Shaping a minibinder against a MoaD/ThiS family protein

The target, a MoaD/ThiS family protein from a Syntrophomonadaceae bacterium: MICMVKFKVRLYGLIPDEFMIKELTLPEPFNLERLEKEIIKRFGDRIHTDYISDQGLLNHQLVRVGDPSGKRLDYGYDISEIEEIWFIVPITGG

The starting binder, 92 residues long: DLLRLLRELKELIERLAKKSGDKDVAFVAWALQEYIEHYEKHHSSSKAFKKGIKRLLREIKKVLTKLAEKDPDNKDEIKDIIDFVKEILKAL

Modelled complex:
């Protein structure tokens, strides 16, 4: 019996030509690392390889990750209580 | 000066996001702030950056147009902001 929780994400610049709002479903643990792996699994063929790190996560030097509070998030963050998670690449909107 | 115009736009749409509670507006305001910070750090506007800011500005217009349909009390303010976005786009 696996607990699955839905997370709303908003994306700009990570996937070319799109502002996207998606709901992704995650099993435990509910952290940013797991969410980023799911994003890469689902959309990775459309994400520029420069935005993916050596460890198969999003490269936070290029990809900005935040939430509606305006705080920047990092890989180990427990996201179970966050309403939405926002991803942008400000050097390309493409 | 593009940077000053983008900062003014960000403030306008942030206030609108707070008044309306509209999360689409809040997201594009946050994205605009991140673009502004990138420009401030690098002191340059590449072709990729200009392309990205043009698309963001077009999305801001789209989001504001939708909001104006839902929020007639602020329609004139929203229309003024849309006109401002159009003028920035012409300058790019």
């Amino acid at each position: 019996m696996i607990c699955m929780v839905k997370f709303k994400v908003r994306l700009y610049g990570l996937i070319p030509d799109e502002f996207m709002i998606k709901e992704l479903t995650l099993p435990e643990p509910f952290n940013l690392e797991r969410l980023e792996k799911e994003i890469i699994k689902r959309f990775g063929d459309r994400i520029h390889t420069d935005y993916i790190s050596d460890q198969g996560l999003l490269n936070h030097q290029l990809v900005r990750v935040g939430d509606p509070s305006g705080k920047r998030l990092d890989y180990g963050y427990d996201i179970s209580e966050i309403e939405e998670i926002w991803f942008i690449v400000p050097i390309t909107g493409g | 000066d593009l940077l000053r115009l983008l900062r003014e736009l960000k403030e306008l749409i942030e206030r609108l996001a707070k008044k309306s509670g509209d999360k689409d507006v809040a997201f594009v305001a946050w994205a605009l702030q991140e673009y502004i910070e990138h420009y401030e750090k690098h002191h340059s506007s590449s072709k990729a950056f200009k392309k990205g800011i043009k698309r963001l500005l077009r999305e801001i217009k789209k989001v504001l147009t939708k909001l104006a349909e839902k929020d007639p009390d602020n329609k004139d303010e929203i229309k003024d902001i849309i006109d401002f976005v159009k003028e920035i786009l012409k300058a790019l």

The site is a patch of target strands bearing Tyr12, Phe19, Trp86 and Ile88, along with the charged Arg10 and Arg64. Neighbouring loops supply Asp17, Arg72, Pro90 and Ile91. The binder lays its second helix across this patch, while its third helix meets the target around Tyr12 and Phe19. All structures and binding effects here are computed, so treat them as plausible estimates that no experiment has checked.

Could Glu34Gln with His38Tyr give the binder a tighter hold on the target? Yes, the predicted hold is far tighter. On the second helix, Glu34 forms salt bridges with the target's Arg64 and Arg72. Gln34 trades these for hydrogen bonds to Arg64, including one through the backbone, and still rests against Ile88. Tyr38 covers the target's Pro90 and Ile91 as histidine does, and the binder's Trp30 gains a hydrogen bond to the backbone of target Gly70. This candidate cannot separate the two mutations, and both pass into the running best.

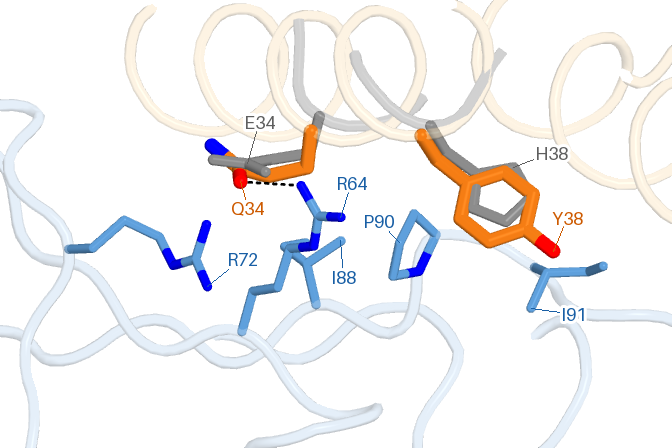
Glu34Gln and His38Tyr near target Arg64, Arg72, Ile88, Pro90 and Ile91, with old side chains gray, new ones orange and target residues blue. Dashes in these pictures mark polar contacts in a single prediction; the discussion ignores those that don't recur across predictions.

If Phe27Met and Arg55His were made together, would the binder lose grip? Yes, its modelled grip loosens greatly. Phe27, on the second helix, lies among the target's Arg10, Leu11, Phe19, Trp86 and Ile88. The pose shifts, leaving Met27 against Asp67, Pro68 and Trp86, and the binder's Asp24 loses its salt bridge to target Arg10. On the third helix, His55 keeps the arginine's contacts with target Tyr12 and Phe19 and adds a hydrogen bond to Tyr12. A flexible methionine may seat the helix less well than a ring, though either mutation could be responsible.

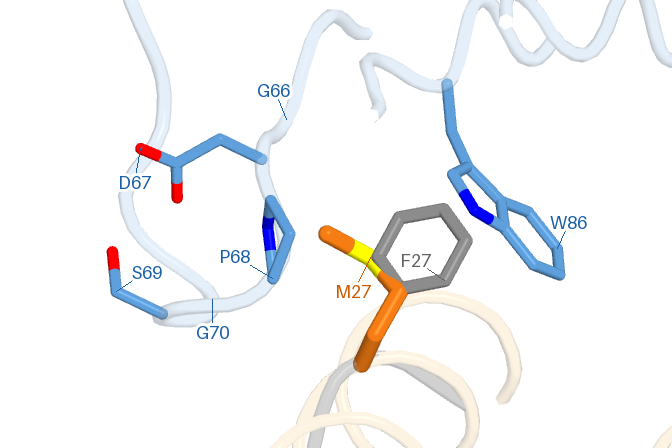
Phe27Met, with the old binder laid onto the new pose, near target Asp67, Pro68 and Trp86.

Is the binder predicted to bind better with Trp30Ala? No, far worse, and no reliable pose emerges. The tryptophan reaches from the second helix to the target's Arg64, Val65, Gly66, Gly70, Arg72, Trp86 and Ile88. A methyl group can replace neither that broad surface nor the hydrogen bond to Gly70, which suggests that Trp30 is an anchor.

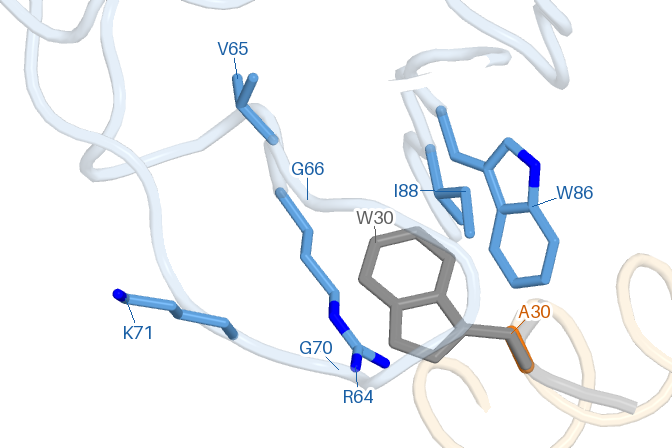
Trp30Ala near target Arg64, Val65, Gly66, Gly70, Trp86 and Ile88.

Is Gln34Glu with Tyr38Phe bad news for binding? Yes, the prediction is very bad news. Glu34 regains salt bridges to the target's Arg64 and Arg72 but gives up the glutamine's hydrogen bonds, and binder Trp30 loses touch with target Gly70. Phe38 covers target Pro90 and Ile91 just as tyrosine does, so suspicion falls mainly on position 34.

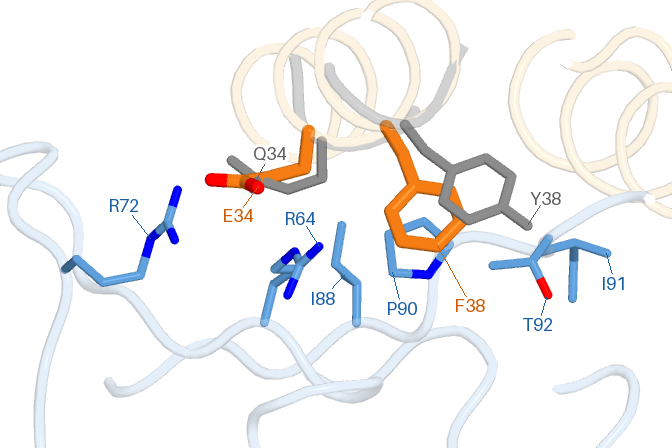
Gln34Glu and Tyr38Phe near target Arg64, Arg72, Ile88, Pro90 and Ile91.

Would you expect Phe27Asp with Glu37Gln to enhance affinity, leave it alone or harm it? The predicted harm is large, and the binder finds no convincing pose. Aspartate brings a charge into the mostly nonpolar surroundings of Phe27, where shedding water would be costly. Glutamine removes the charge with which Glu37, further along the helix, pairs with the target's Arg64 and Arg72. Their shares of the damage cannot be separated here.

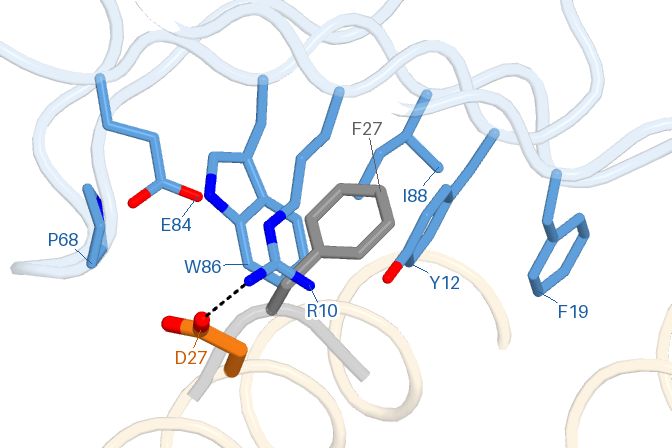
Phe27Asp near target Arg10, Tyr12, Phe19, Trp86 and Ile88.

Could Glu37Lys tighten the hold? No, the computed hold is far looser. The salt bridges to the target's Arg64 and Arg72 vanish, and Lys37 finds no stable partner. A positive side chain facing these arginines is probably repelled.

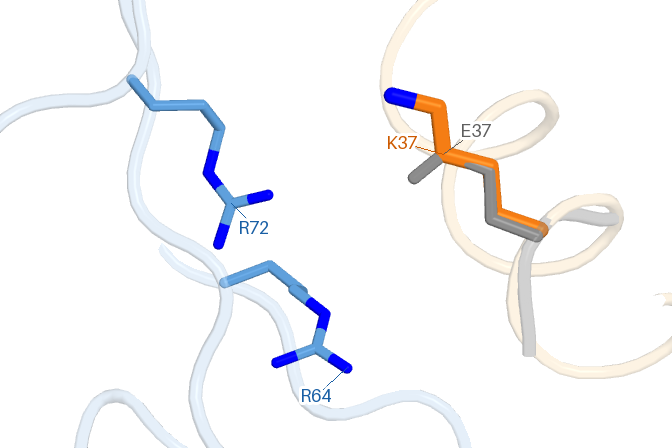
Glu37Lys near target Arg64 and Arg72.

Would a variant with Phe27Val and Ala48Met lose grip? No, its predicted grip stays about the same. Val27 keeps the target's Arg10 and Trp86 and picks up Tyr12, while letting go of Leu11, Phe19 and Ile88. Position 48, on the third helix, only grazes target Ile91 and Thr92 with either side chain. A compact, nonpolar residue seems able to serve at 27, at least in this pairing, but the running best keeps its phenylalanine.

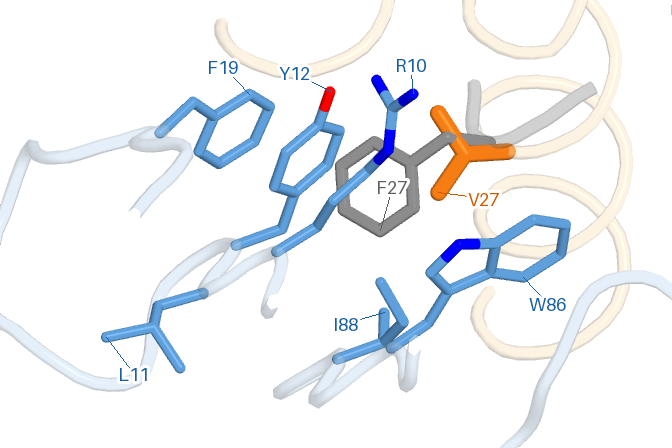
Phe27Val near target Arg10, Leu11, Tyr12, Phe19, Trp86 and Ile88.

Does the binder bind better with Ala26Pro? No, it is predicted to bind about as well. Both residues merely brush the target's Trp86. Proline often disrupts helices, but it may be tolerated this near the start of the second helix.

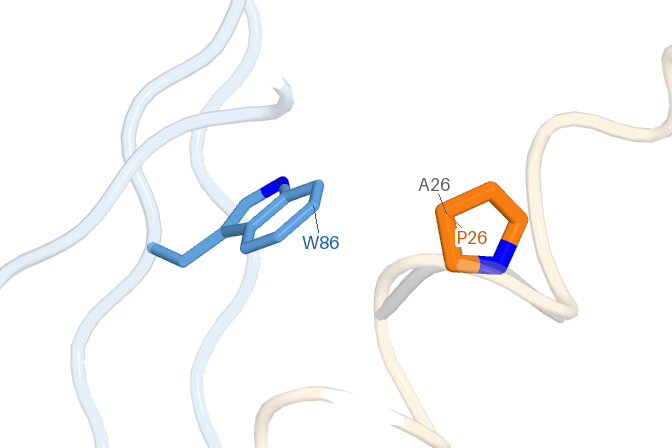
Ala26Pro near target Trp86.

Does Phe49Ile with Lys51Arg spell trouble for binding? The predicted effect is neither good nor bad. Both positions lie on the third helix, and residue 49 hardly reaches the target's Pro90 before or after. Lys51 forms a salt bridge with target Asp17 and rests on Gly93, whereas Arg51 only skims Gly93 and Gly94. That salt bridge appears dispensable.

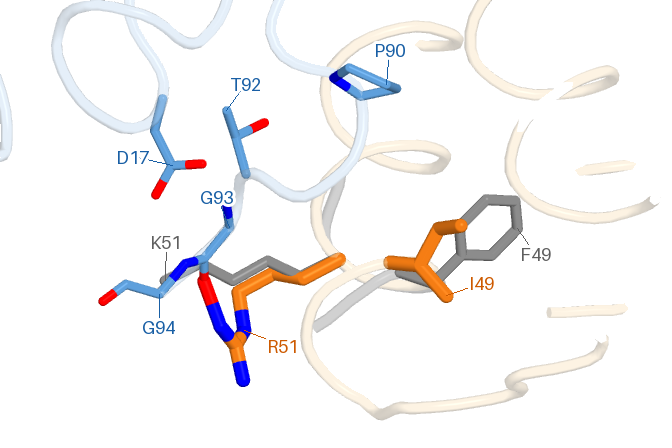
Lys51Arg and Phe49Ile near target Asp17, Pro90, Gly93 and Gly94.

Is Lys23Tyr with Phe27His enhancing, neutral or detrimental for affinity? It is predicted to be strongly detrimental, with no trustworthy pose. In the running best, Lys23 sits at the start of the second helix, just within reach of the target's Arg10, Pro68, Glu84 and Trp86. Tyrosine removes its charge, while histidine puts a polar ring in place of the greasy Phe27. As with aspartate, polarity at 27 is a plausible cause, though Tyr23 may contribute.

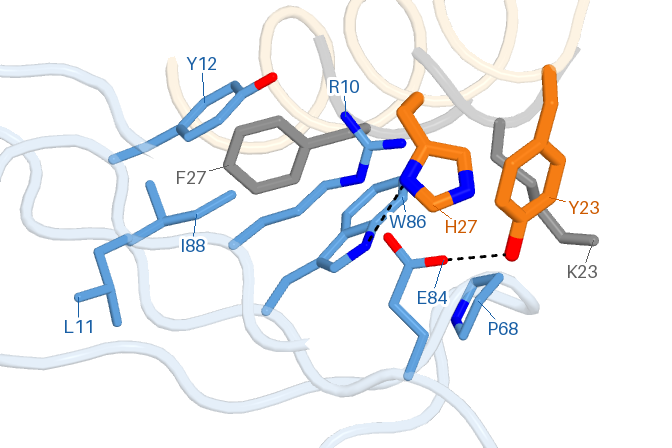
Phe27His and Lys23Tyr near target Arg10, Leu11, Pro68, Glu84, Trp86 and Ile88.

Could Lys51Arg with Leu56Met give a tighter hold? No, the modelled hold is looser. Arg51 again lacks the lysine's salt bridge to target Asp17. On the same helix, Leu56 lies against target Phe19, whereas Met56 moves to Tyr12 and makes a backbone hydrogen bond there. The binder's Arg55 also leaves Phe19, pairing with Asp17. Since Arg51 is harmless in its earlier pairing, Met56 and the uncovering of Phe19 are the likelier cause.

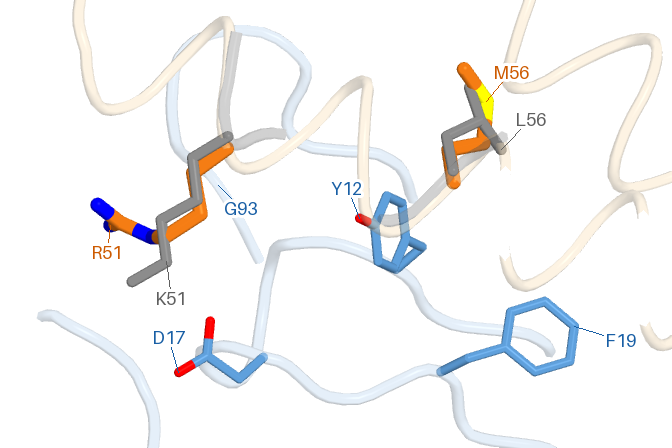
Lys51Arg and Leu56Met near target Tyr12, Asp17, Phe19 and Gly93.

If Gln34Glu and Phe49Val were made, would the grip weaken? Yes, it is predicted to weaken greatly. Residue 49 stays at the fringe, with valine just brushing target Ile91. Glu34 again swaps hydrogen bonds for salt bridges, binder Trp30 again loses target Gly70, and binder Glu37 loses its bridge to target Arg64. The repeated pattern suggests that a neutral amide fits position 34 better than an acid, even beside arginines.

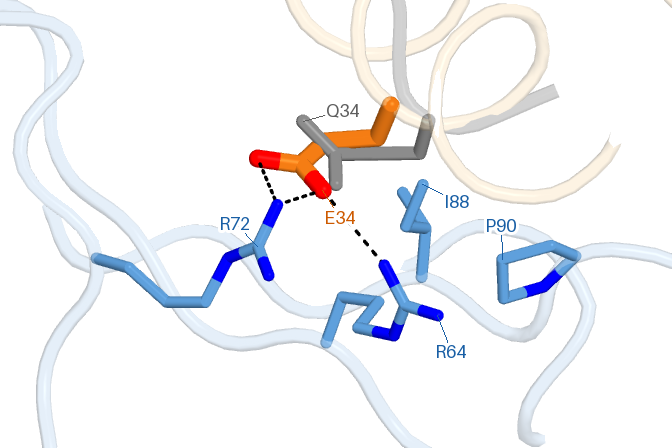
Gln34Glu near target Arg64, Arg72, Ile88 and Pro90.

Does Gly52Ala improve binding? No, predicted binding is worse. Gly52, on the third helix, makes a backbone hydrogen bond with the target's Tyr12, whereas Ala52 only grazes Tyr12 and Pro90. The binder's Arg55 also lifts off target Tyr12 and Phe19. Even a methyl group may keep this helix from settling close.

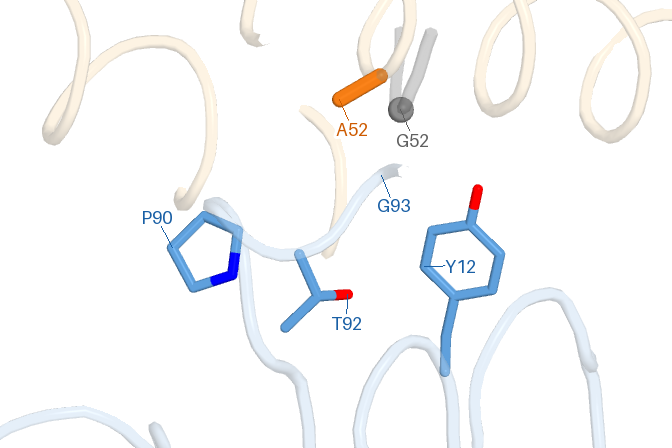
Gly52Ala near target Tyr12, Pro90, Thr92 and Gly93.

Is Tyr38Phe on its own bad news? In the prediction it is neither good nor bad. Either ring lies on the target's Pro90 and Ile91, so the hydroxyl seems unnecessary. This also points to Gln34Glu as the source of the large loss when those two mutations are combined.

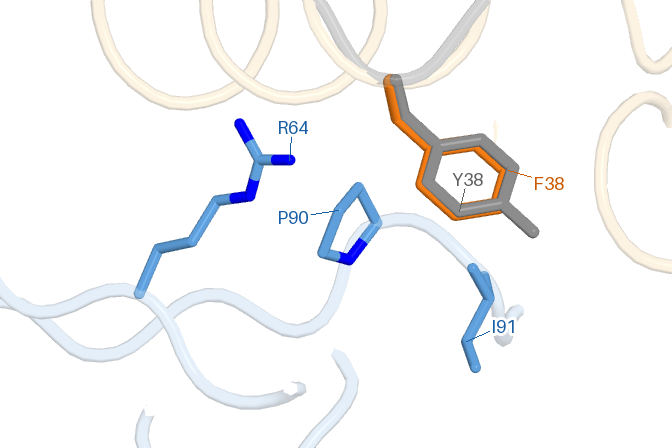
Tyr38Phe near target Arg64, Pro90 and Ile91.

How would you class the effect of Tyr35Val on affinity? The computed effect is detrimental. Tyr35 stretches from the second helix to the target's Tyr12 and Pro90, while the shorter valine reaches only Pro90. Binder Lys51 and Arg55 also lose target Asp17 and Phe19, respectively. The large ring probably fills space that valine leaves open, and valine is generally less comfortable in a helix.

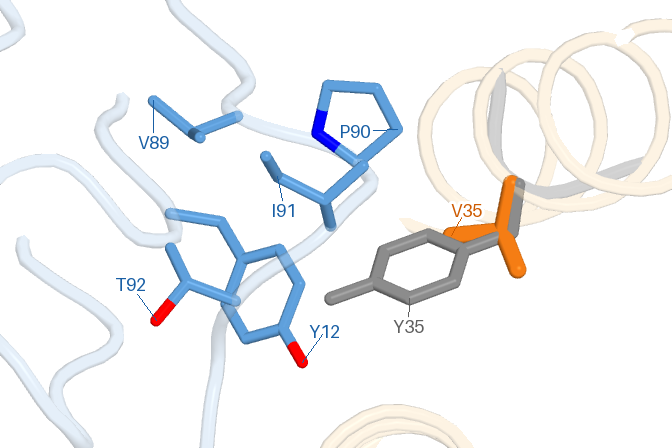
Tyr35Val near target Tyr12, Val89, Pro90 and Ile91.

Could Ala31Tyr make the hold tighter? No, the predicted hold becomes far looser. Ala31 sits against the target's Ile88, midway along the second helix. Tyrosine keeps that contact and adds target Tyr12, but binder Phe27 loses Leu11 and Phe19, and binder Tyr35 loses Tyr12. The new ring seems to crowd out its neighbours.

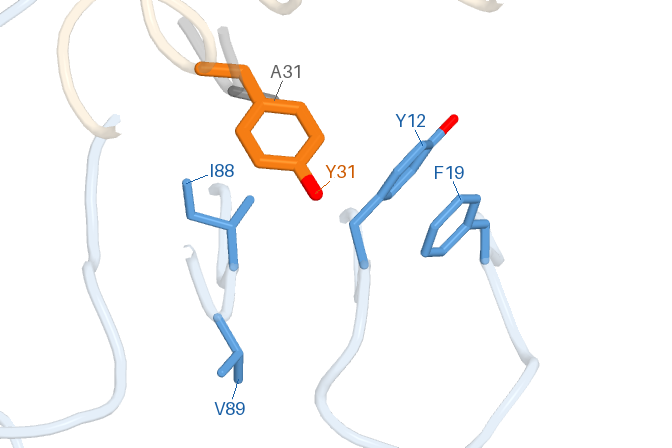
Ala31Tyr near target Tyr12, Phe19, Ile88 and Val89.

Would the Glu37Leu variant lose grip? No, its modelled grip is much the same. Leucine gives up the salt bridges to the target's Arg64 and Arg72 and hardly meets Arg64, while binder Arg55 gains a hydrogen bond to the backbone of target Asp17. Set beside Glu37Lys, this suggests that avoiding positive charge at 37 matters more than supplying negative charge.

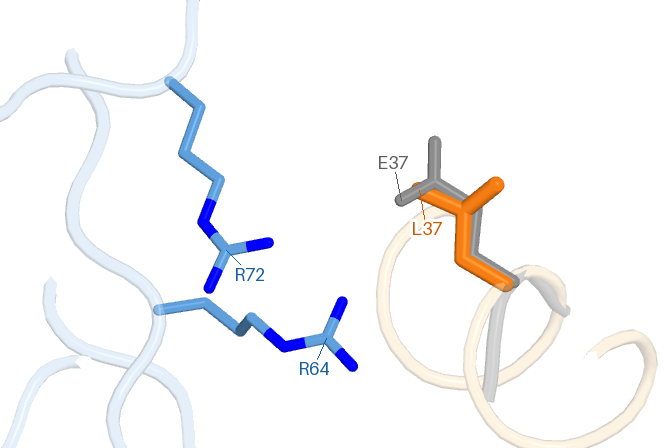
Glu37Leu near target Arg64 and Arg72.

Is binding better with Glu59Asp? No, it is predicted to be worse. Glu59, on the third helix, lies against the target's Phe19. The shorter aspartate instead contacts and hydrogen bonds to target Tyr12, which loses its bond to the backbone of binder Gly52. The glutamate's extra length may matter for covering Phe19, since the charge is unchanged.

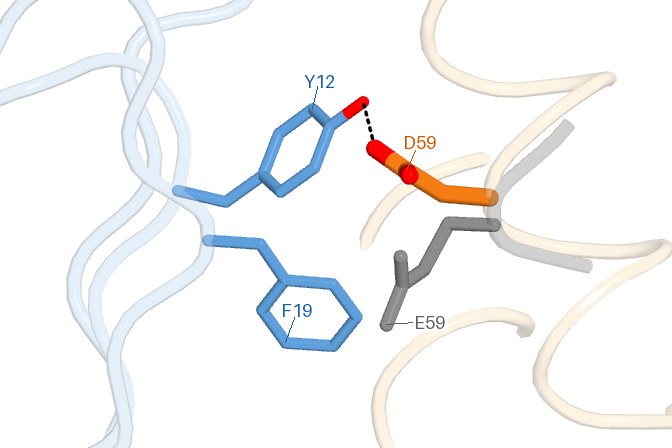
Glu59Asp near target Tyr12 and Phe19.

Is Lys23Arg bad news for binding? No, the prediction is good news. Where lysine only skims the target, arginine settles against Pro68 and Glu84 and forms a salt bridge with Glu84. Its longer reach and flat, charged tip probably suit this edge of the site. The mutation joins the running best.

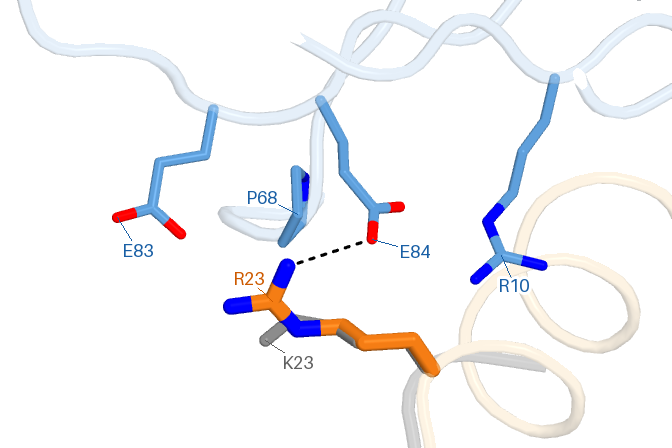
Lys23Arg near target Arg10, Pro68, Glu83 and Glu84.

The best design overall carries Lys23Arg, Glu34Gln and His38Tyr, and is predicted to bind far better than the starting binder, with a confidently modelled interface.

Its sequence: DLLRLLRELKELIERLAKKSGDRDVAFVAWALQQYIEYYEKHHSSSKAFKKGIKRLLREIKKVLTKLAEKDPDNKDEIKDIIDFVKEILKAL

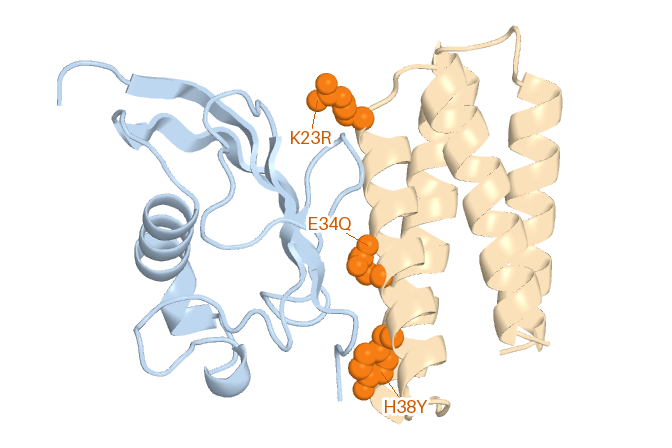
The whole final complex, with the target pale blue, the binder pale orange and side chains that differ from the start as orange spheres.

On the binder's second helix, the predictions favor tryptophan at 30 against the target's strands and Gly70 loop, and glutamine at 34 to hydrogen bond with target Arg64. They favor a nonpolar residue at 27, phenylalanine or perhaps valine, and a small one at 31 over target Ile88. Aromatic rings suit 35 and 38 around target Pro90, and arginine at 23 reaches target Glu84. On the third helix, they favor glycine at 52, with leucine at 56 and glutamate at 59 covering target Phe19. Binder positions 26, 48, 49 and 51 appear more forgiving.

The predictions argue against shrinking 30, 35 or 59, adding bulk at 31 or 52, an acid at 34, a positive charge at 37 and, less certainly, polar side chains at 27.